Mutations in a nanobody against UPF0122 protein NCTC12940_01099

The target was UPF0122 protein NCTC12940_01099 from [Eubacterium] infirmum.

Target sequence: MEDFAKTSMLFDIYGGLLTDKKKRVMEMYHEDDMSLSEIAEELEVSRAAVYDSLRSAESLLHSYEEKLGILDDYLRRGKLAEELGYCVSEARGLLNKASIDCKSKDKLDKYLAEATKLIDELD

Starting nanobody, numbered sequentially along the chain: QVQLQESGGGLVQAGGSLRLSCAASGRTYRLGAMGWFRQAPGKEREFVAAVRWLSGRTYYADSVKGRFTISRDNAKNTVFLQMNSLKPEDTAVYYCAGAPTIRALLRGRKQIYWGKGTQVTVSS

Folding the sequences together gives this model.
């Protein structure tokens, strides 16, 4: 995952734990798509001060993630669900080509379809 | 790969309401934002509304503010567009869209996943 996208997700999860000033700068950068120069102009501070505020906020967000792991759990669960979905899809493909009786084939496909449904709910 | 499936389009009288739904499947954990665009005949595809997936922060085009509401159901990987006070100029094919970030979605980058579209027709 790209650093900008990861930081944006951390802000979405933990942003409420930031001070109002840090939250404001992060909103301008990640939600409002403002450049450092545009933020500096809006807040009437130097570009360097904006950069320092963003870096400070990012450091706090990462420290929260180190202790809580909410984003890591979210991403790991999503990747696992994707991998399970692939396995079930491949199994259904093999079943479609299998030389077994129709009753067994239908029953197995029903279980695999249910597994697909359950995997989608894990997302 | 991400797959998006719209539903809820149709014909409605001016002043009426419709609710569009979009279900996402596949690598949905890679999506940071989802939203709606629309394309009227002979016009360019235009932004309508978007939501940041994890925070719920919403964005609207000026032409739909106050009339349309975007919302999400994280458990079902579904985004909704409630369209009220519909006008004939809202007639278009509505496309569900998803992207890794709100920035990518709003800037129209190649990282956008598109649905097949659903027709909305508003009669006078």
């Amino acid at each position: 995952m790209e650093d900008f996208a990861k930081t944006s997700m951390l802000f979405d999860i933990y942003g409420g734990l930031l001070t109002d000033k840090k939250k404001r700068v992060m909103e301008m950068y990640h939600e409002d798509d403002m450049s450092l120069s545009e933020i500096a102009e809006e807040l009437e501070v130097s570009r360097a001060a904006v950069y320092d505020s963003l870096r400070s906020a990012e450091s706090l967000l990462h420290s929260y993630e180190e202790k809580l792991g909410i984003l890591d759990d979210y991403l790991r669960r999503g990747k696992l669900a994707e991998e399970l979905g692939y396995c079930v899809s491949e199994a259904r493909g093999l079943l479609n080509k299998a030389s077994i009786d129709c009753k067994s084939k239908d029953k197995l496909d029903k279980y695999l379809a249910e597994a697909t449904k359950l995997i989608d709910e894990l997302d | 790969q991400v797959q998006l499936q719209e539903s809820g389009g149709g014909l409605v009288q001016a002043g009426g309401s419709l609710r569009l739904s979009c279900a996402a499947s596949g690598r949905t954990y890679r999506l940071g934002a989802m939203g709606w665009f629309r394309q009227a005949p002979g016009k360019e595809r235009e932004f309508v509304a978007a939501v940041r997936w994890l925070s719920g922060r919403t964005y609207y085009a000026d032409s739909v503010k106050g009339r349309f509401t975007i919302s999400r159901d994280n458990a079902k990987n579904t985004v909704f567009l409630q369209m009220n006070s519909l006008k004939p100029e809202d007639t278009a094919v509505y496309y569900c869209a998803g992207a890794p970030t709100i920035r990518a979605l709003l800037r129209g980058r190649k990282q956008i996943y598109w649905g097949k579209g659903t027709q909305v027709t508003v009669s006078s």

All structures and changes in binding were computed, not measured.

Design 1. The starting nanobody, as the first working design, received p.Leu54Pro and p.Ile102Leu. The bottom line was much poorer predicted binding. In the binder's CDR2, Leu54 had packed against target Met9, Asp12, Ile13 and Tyr74, whereas Ile102 in CDR3 had only grazed target His30 and Glu31. The variant had no reliable pose. Proline shortens the side chain and constrains the backbone, making position 54 the likelier culprit, though the pair left this unproven.

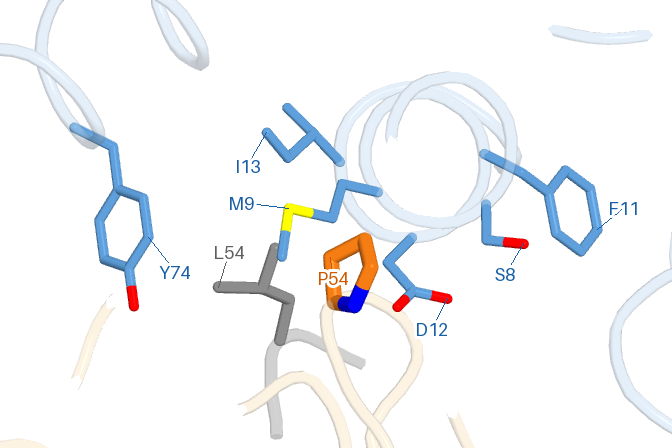
Mutation p.Leu54Pro laid onto the earlier pose near target Met9, Asp12, Ile13 and Tyr74, with the old side chain gray, the new one orange and target residues blue. Dashes in these pictures mark polar contacts in a single prediction; the text counts only contacts that most of the models share.

Design 2. Relative to the working design, p.Tyr29Met with p.Arg103Ile made the predicted interaction far weaker. Binder Tyr29 in CDR1 had lain against target Gly78, Lys79 and Glu82, hydrogen bonding to the last. Binder Arg103 in CDR3 had packed against target Phe4 and formed a salt bridge with Asp33. No dependable pose emerged. Neither hydrophobic replacement could supply those polar bonds, so either might have been responsible.

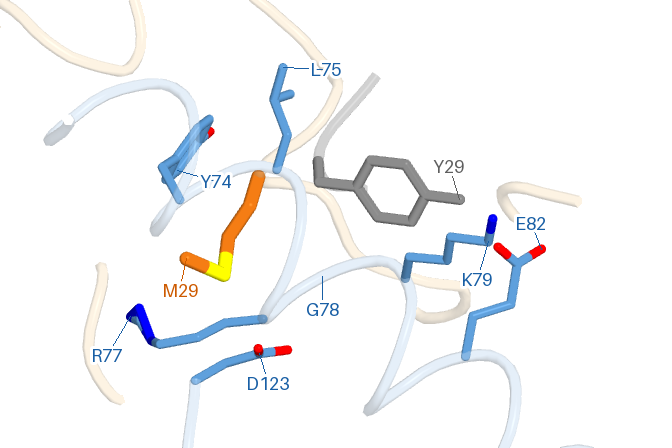
Mutation p.Tyr29Met near target Gly78, Lys79 and Glu82.

Design 3. Together, p.Arg52Asn and p.Arg103Ile made the nanobody a much poorer predicted binder. Its Arg52, in CDR2, had formed salt bridges with target Asp12 and Glu31 and hydrogen bonds to the backbone of Ser8 and His30. Asparagine is too short to be expected to span that network, and it lacks the charge. The variant could not be placed confidently, perhaps because it had lost two positive charges facing acidic residues.

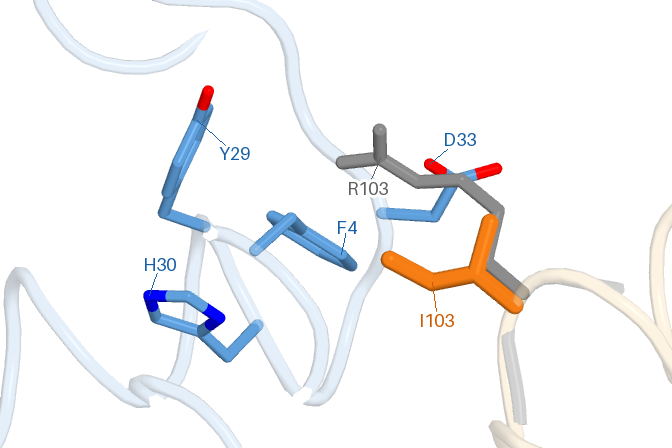
Mutation p.Arg103Ile laid onto the earlier pose near target Phe4 and Asp33.

Design 4. The outcome of p.Arg52Phe and p.Arg57Ile for engagement of the target was a large predicted loss. Binder Arg57, also in CDR2, had formed salt bridges with target Glu31 and Asp32, sharing Glu31 with Arg52. No trustworthy pose remained. Hydrophobic side chains at both positions would have left a cluster of carboxylates without partners, a plausible reason for the loss.

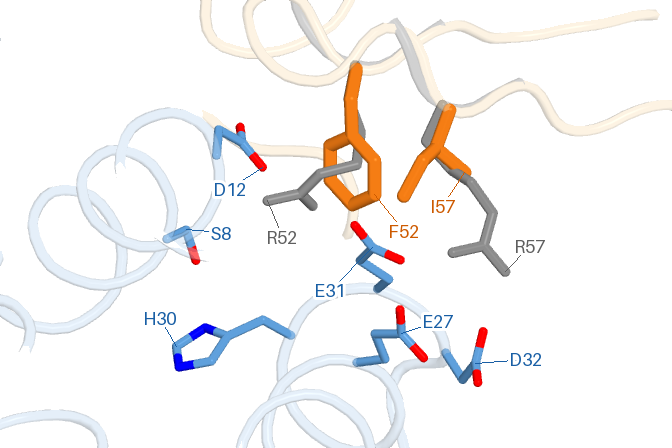
Mutations p.Arg52Phe and p.Arg57Ile laid onto the earlier pose near target Asp12, Glu31 and Asp32.

Design 5. The variant with p.Arg27Gln and p.Arg103His might well bind less tightly than the working design, according to the prediction. Binder Arg27 in CDR1 had paired with target Glu82, as Arg103 had with target Asp33. The new pose was uncertain. Glutamine is neutral and histidine mostly so at physiological pH, so both salt bridges were probably forfeited, though their separate costs were unknown.

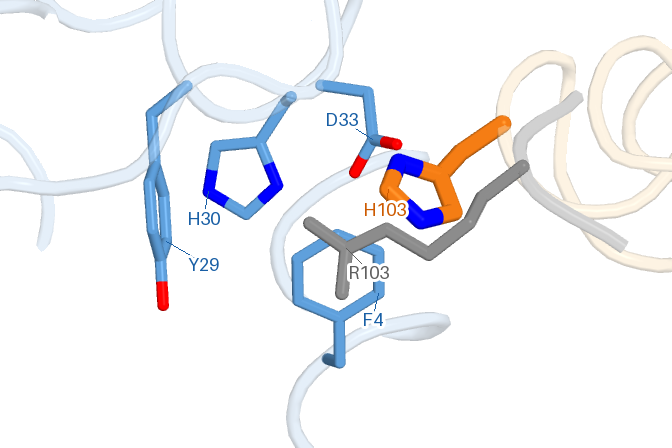
Mutation p.Arg103His near target Phe4 and Asp33.

Design 6. With p.Leu31Pro and p.Arg52Lys, predicted binding was essentially unaffected. Binder position 31 in CDR1 only brushed target Met9, before and after. Lys52 kept the salt bridges to target Asp12 and Glu31 but lost both hydrogen bonds to the target backbone, suggesting that charge was the more important feature there.

The pose also shifted. Binder Arg27 gained packing with target Ala81 and a salt bridge to Asp120, and binder Thr28 met target Lys79. Meanwhile, binder Tyr29 lost its packing against target Gly78 and Lys79 and its hydrogen bond to Glu82. These gains and losses may have canceled, and the starting nanobody remained the working design.

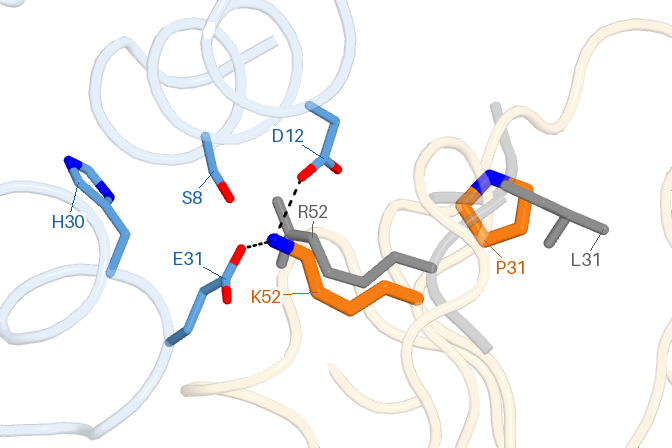
Mutations p.Arg52Lys and p.Leu31Pro, shown with target Ser8, Asp12, His30 and Glu31.

Design 7. Combining p.Thr101Phe and p.Arg103His made the modeled interaction much weaker than that of the working design. Binder Thr101 in CDR3 had rested against target Phe4 and Ala5. The variant yielded no reliable pose. A bulky ring may have crowded that spot, but losing the charge of binder Arg103 beside target Asp33 was also a possible explanation.

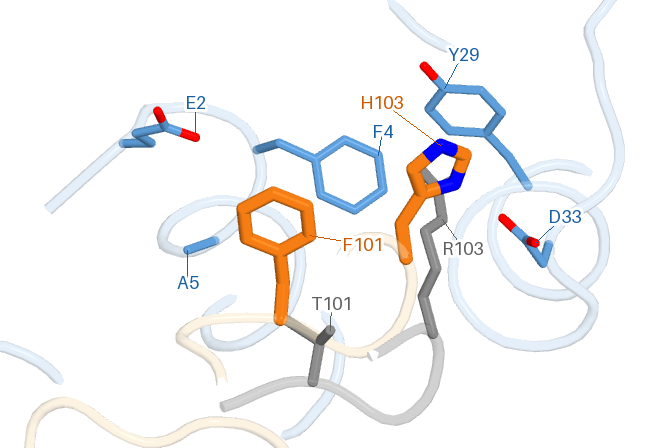
Mutations p.Arg103His and p.Thr101Phe near target Phe4, Ala5 and Asp33.

Design 8. On its own, p.Tyr59Gln made the nanobody a poorer predicted binder than the working design. Its Tyr59, in CDR2, had packed against target Glu31 and hydrogen bonded to that residue's backbone. With glutamine, the pose became uncertain. Glutamine can also donate hydrogen bonds, so tyrosine's advantage probably lay in its reach and its rigid ring.

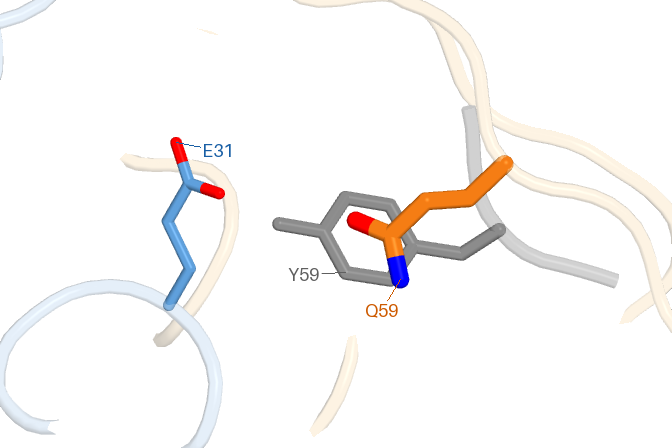
Mutation p.Tyr59Gln beside target Glu31.

Design 9. For p.Arg57Tyr with p.Tyr59Pro, the computed outcome was a large loss of engagement. Both original binder residues had gripped target Glu31, and Arg57 had also paired with Asp32. No credible pose was found. Tyrosine at 57 offered no charge, while proline at 59 offered no hydrogen bond donor and may have distorted the strand.

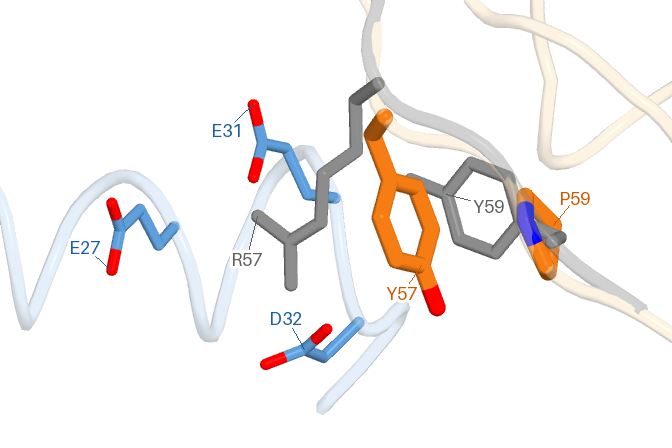
Mutations p.Arg57Tyr and p.Tyr59Pro laid onto the earlier pose near target Glu31 and Asp32.

Design 10. The variant carrying p.Arg27His and p.Tyr59His was predicted to bind far less tightly than the working design. The mutations replaced the binder's salt bridge partner for target Glu82 and its ring against target Glu31, and the pose was unresolved. Histidine is aromatic but shorter than tyrosine, so it may have fallen short of the target backbone, as glutamine may have in design 8. The contribution of position 27 could not be separated.

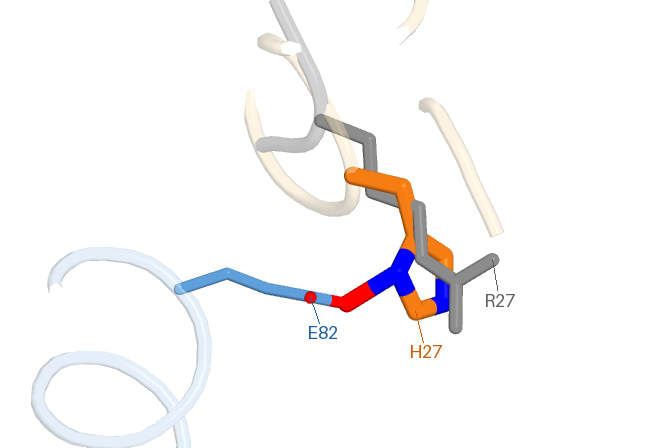
Mutation p.Arg27His beside target Glu82.

Design 11. The bottom line on p.Tyr29Lys was greatly improved predicted binding. Binder Tyr29 had contacted target Gly78, Lys79 and Glu82. Lys29 still touched Gly78, but now packed against target Tyr74 and Asp123 and formed a salt bridge with Asp123. Lysine appeared to suit the site because its hydrocarbon stem could lie along the helix while its charged tip reached an acid, something the methionine of design 2 could not offer. This variant became the working design.

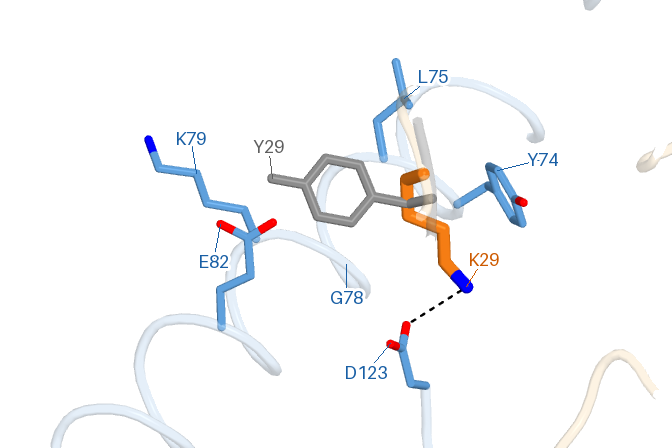
Mutation p.Tyr29Lys near target Tyr74, Gly78, Glu82 and Asp123.

Design 12. Relative to the new working design, p.Leu54Pro alone made the predicted interaction far weaker. Binder Leu54 had occupied the largely hydrophobic patch formed by target Met9, Ile13 and Tyr74, next to Asp12. With proline there was no dependable pose, presumably because of lost packing, a strained loop or both. This mutation could therefore have been enough to explain design 1.

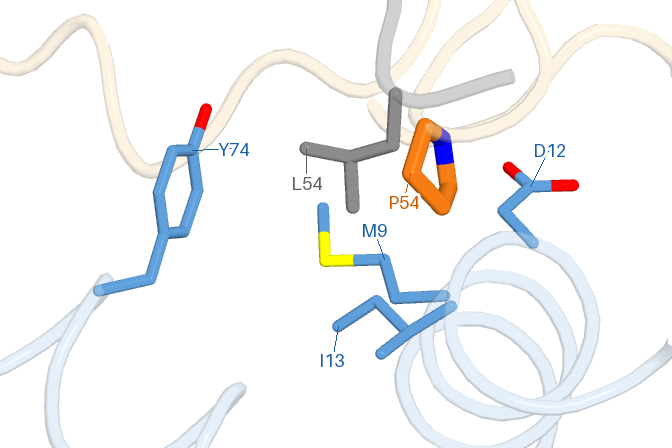
Mutation p.Leu54Pro laid onto the earlier pose near target Met9, Asp12, Ile13 and Tyr74.

Design 13. The pair p.Arg27Phe and p.Trp53Arg made the nanobody a better predicted binder than the working design. Binder Phe27 gave up the salt bridge to target Glu82 but spread across Leu75, Gly78, Lys79 and Glu82. Because glycine has no side chain, it can leave room for a flat ring on a helix. Binder position 53 in CDR2 only skimmed target Tyr74 with either residue, and binder Arg52 lost its hydrogen bond to target Ser8. The broader packing was the likelier source of the gain, although neither mutation was tested alone. Both were carried forward.

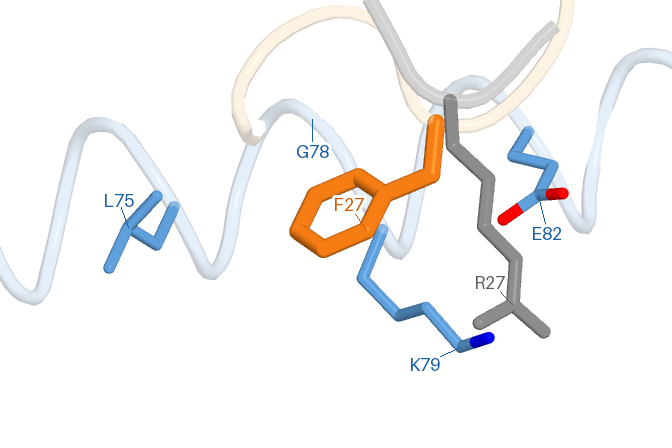
Mutation p.Arg27Phe near target Leu75, Gly78, Lys79 and Glu82.

Design 14. The effect of p.Ile102Leu and p.Ala104Thr on engagement was a large computed loss. In the binder's CDR3, Ile102 had made only glancing contact with target His30 and Glu31, and Ala104 had made no consistent contact. The variant had no reliable pose. The contacts did not explain this result, though a change in loop shape was conceivable.

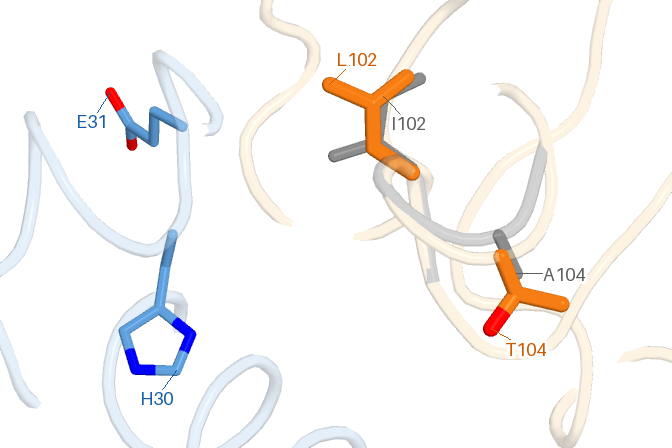
Mutations p.Ile102Leu and p.Ala104Thr, shown with target His30 and Glu31.

Design 15. With p.Phe27Arg and p.Arg57Tyr, the variant was expected to bind much less tightly than the working design. The first mutation removed the binder's ring from the target helix around Gly78, and the second removed the charge facing target Glu31 and Asp32. The complex could not be modeled confidently. Since Arg27 had supported a pose in earlier designs, position 57 was the stronger suspect, though both may have contributed.

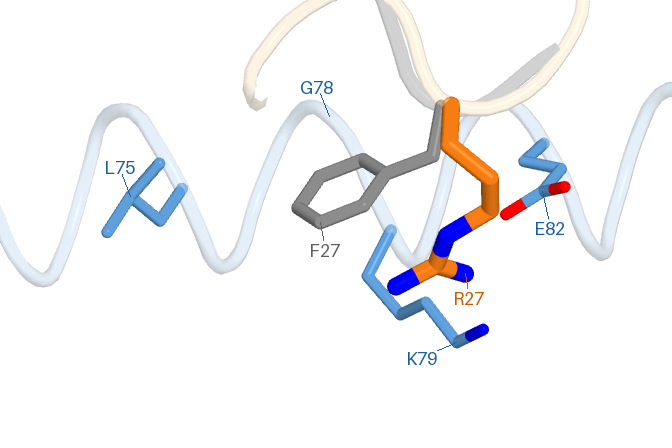
Mutation p.Phe27Arg laid onto the earlier pose near target Leu75, Gly78, Lys79 and Glu82.

Design 16. For p.Thr28Asn with p.Thr101Glu, the bottom line was improved predicted binding. Binder Thr28 in CDR1 had grazed target Asp123, whereas Asn28 made no lasting contact. Binder Glu101 packed against target Phe4 and Ala5, just as threonine had, and binder Arg103 lost its salt bridge to target Asp33. These contacts did not account for the gain, and neither mutation could be credited separately. Both entered the working design.

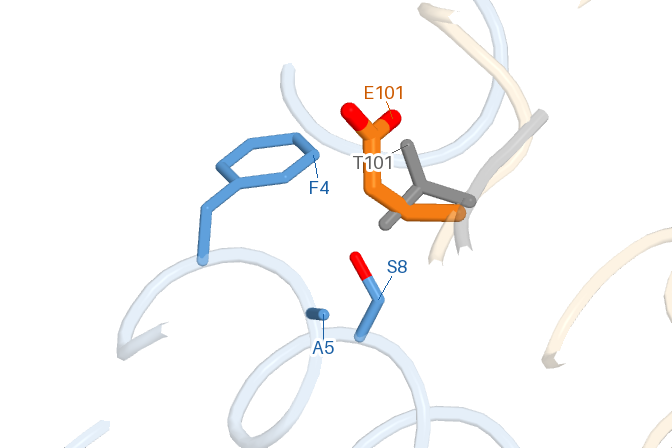
Mutation p.Thr101Glu near target Phe4, Ala5 and Ser8.

Design 17. Compared with the working design, p.Leu54Tyr plus p.Tyr59Asp made the modeled interaction far weaker. The binder adopted a different pose. Its Tyr54 packed against target Ile13 and made a backbone hydrogen bond with Asp12, but lacked leucine's contacts with Met9 and Tyr74. Binder Asp59 no longer held target Glu31 or any other residue. Tyrosine may have been too large for the leucine's site, and aspartate was probably both too short and repelled by nearby acids.

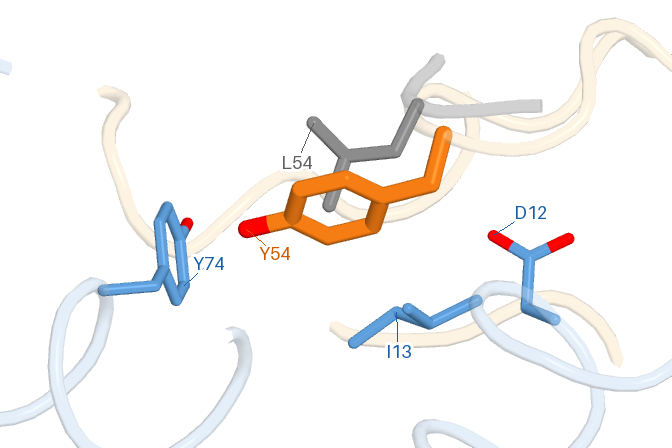
Mutation p.Leu54Tyr near target Asp12, Ile13 and Tyr74, with the old binder laid onto the new pose.

Design 18. Mutations p.Arg52Gln and p.Tyr59Phe made the nanobody a much poorer predicted binder than the working design. Its Arg52 had paired with target Asp12, hydrogen bonded to the backbone of His30 and packed against Glu31. No trustworthy pose remained. Glutamine removed that charge, and phenylalanine kept the ring at 59 but lacked the hydroxyl for bonding to the backbone of target Glu31. Either loss could have mattered.

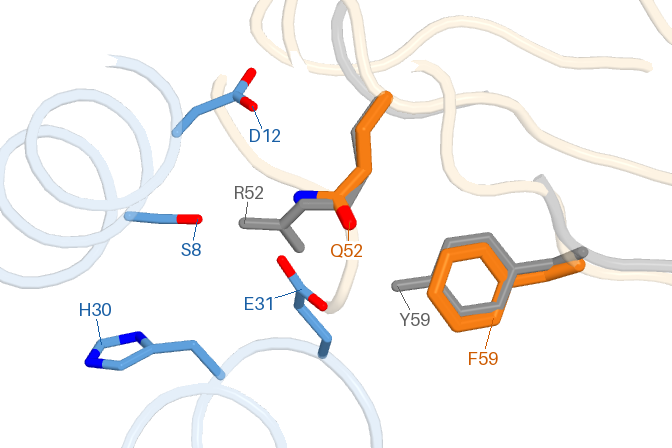
Mutations p.Arg52Gln and p.Tyr59Phe near target Asp12, His30 and Glu31.

The best overall was design 16, which carried p.Arg27Phe, p.Thr28Asn, p.Tyr29Lys, p.Trp53Arg and p.Thr101Glu. It had a confidently modeled interface and was predicted to bind far better than the starting nanobody.

Final sequence: QVQLQESGGGLVQAGGSLRLSCAASGFNKRLGAMGWFRQAPGKEREFVAAVRRLSGRTYYADSVKGRFTISRDNAKNTVFLQMNSLKPEDTAVYYCAGAPEIRALLRGRKQIYWGKGTQVTVSS

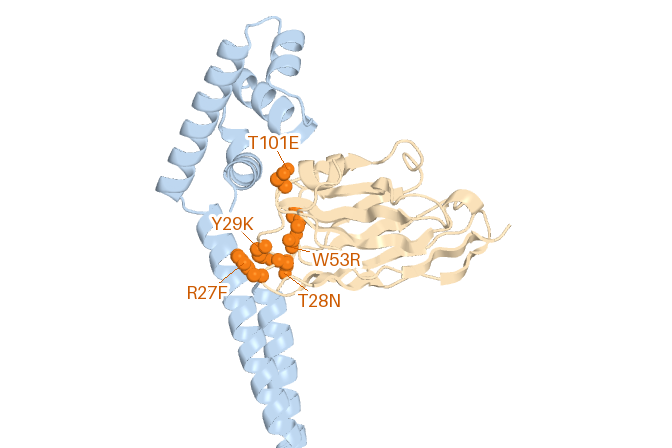
The whole final complex, with the target pale blue, the binder pale orange and the side chains that differ from the start as orange spheres.

For this target, the predictions favored positive charges facing its acidic residues, supported by well-fitted hydrophobic packing. In the binder's CDR1, they favored lysine at 29, reaching target Asp123, and, less certainly, phenylalanine at 27, lying over target Leu75, Gly78 and Lys79. In CDR2, they favored arginine or possibly lysine at 52 for target Asp12, arginine at 57 for Glu31 and Asp32, leucine at 54 for the patch around Met9 and Ile13, and tyrosine at 59 for the backbone of Glu31. In CDR3, threonine or glutamate at 101 and arginine at 103 covered target Phe4, while binder Arg107 paired with target Asp33.

The clearest mutations to avoid were proline at binder position 54 and glutamine at 59, each predicted to weaken binding on its own. The predictions also disfavored every variant that neutralized binder position 52, 57 or 103, otherwise replaced Leu54 or Tyr59, or put phenylalanine at 101 or leucine at 102, although that evidence came from paired mutations.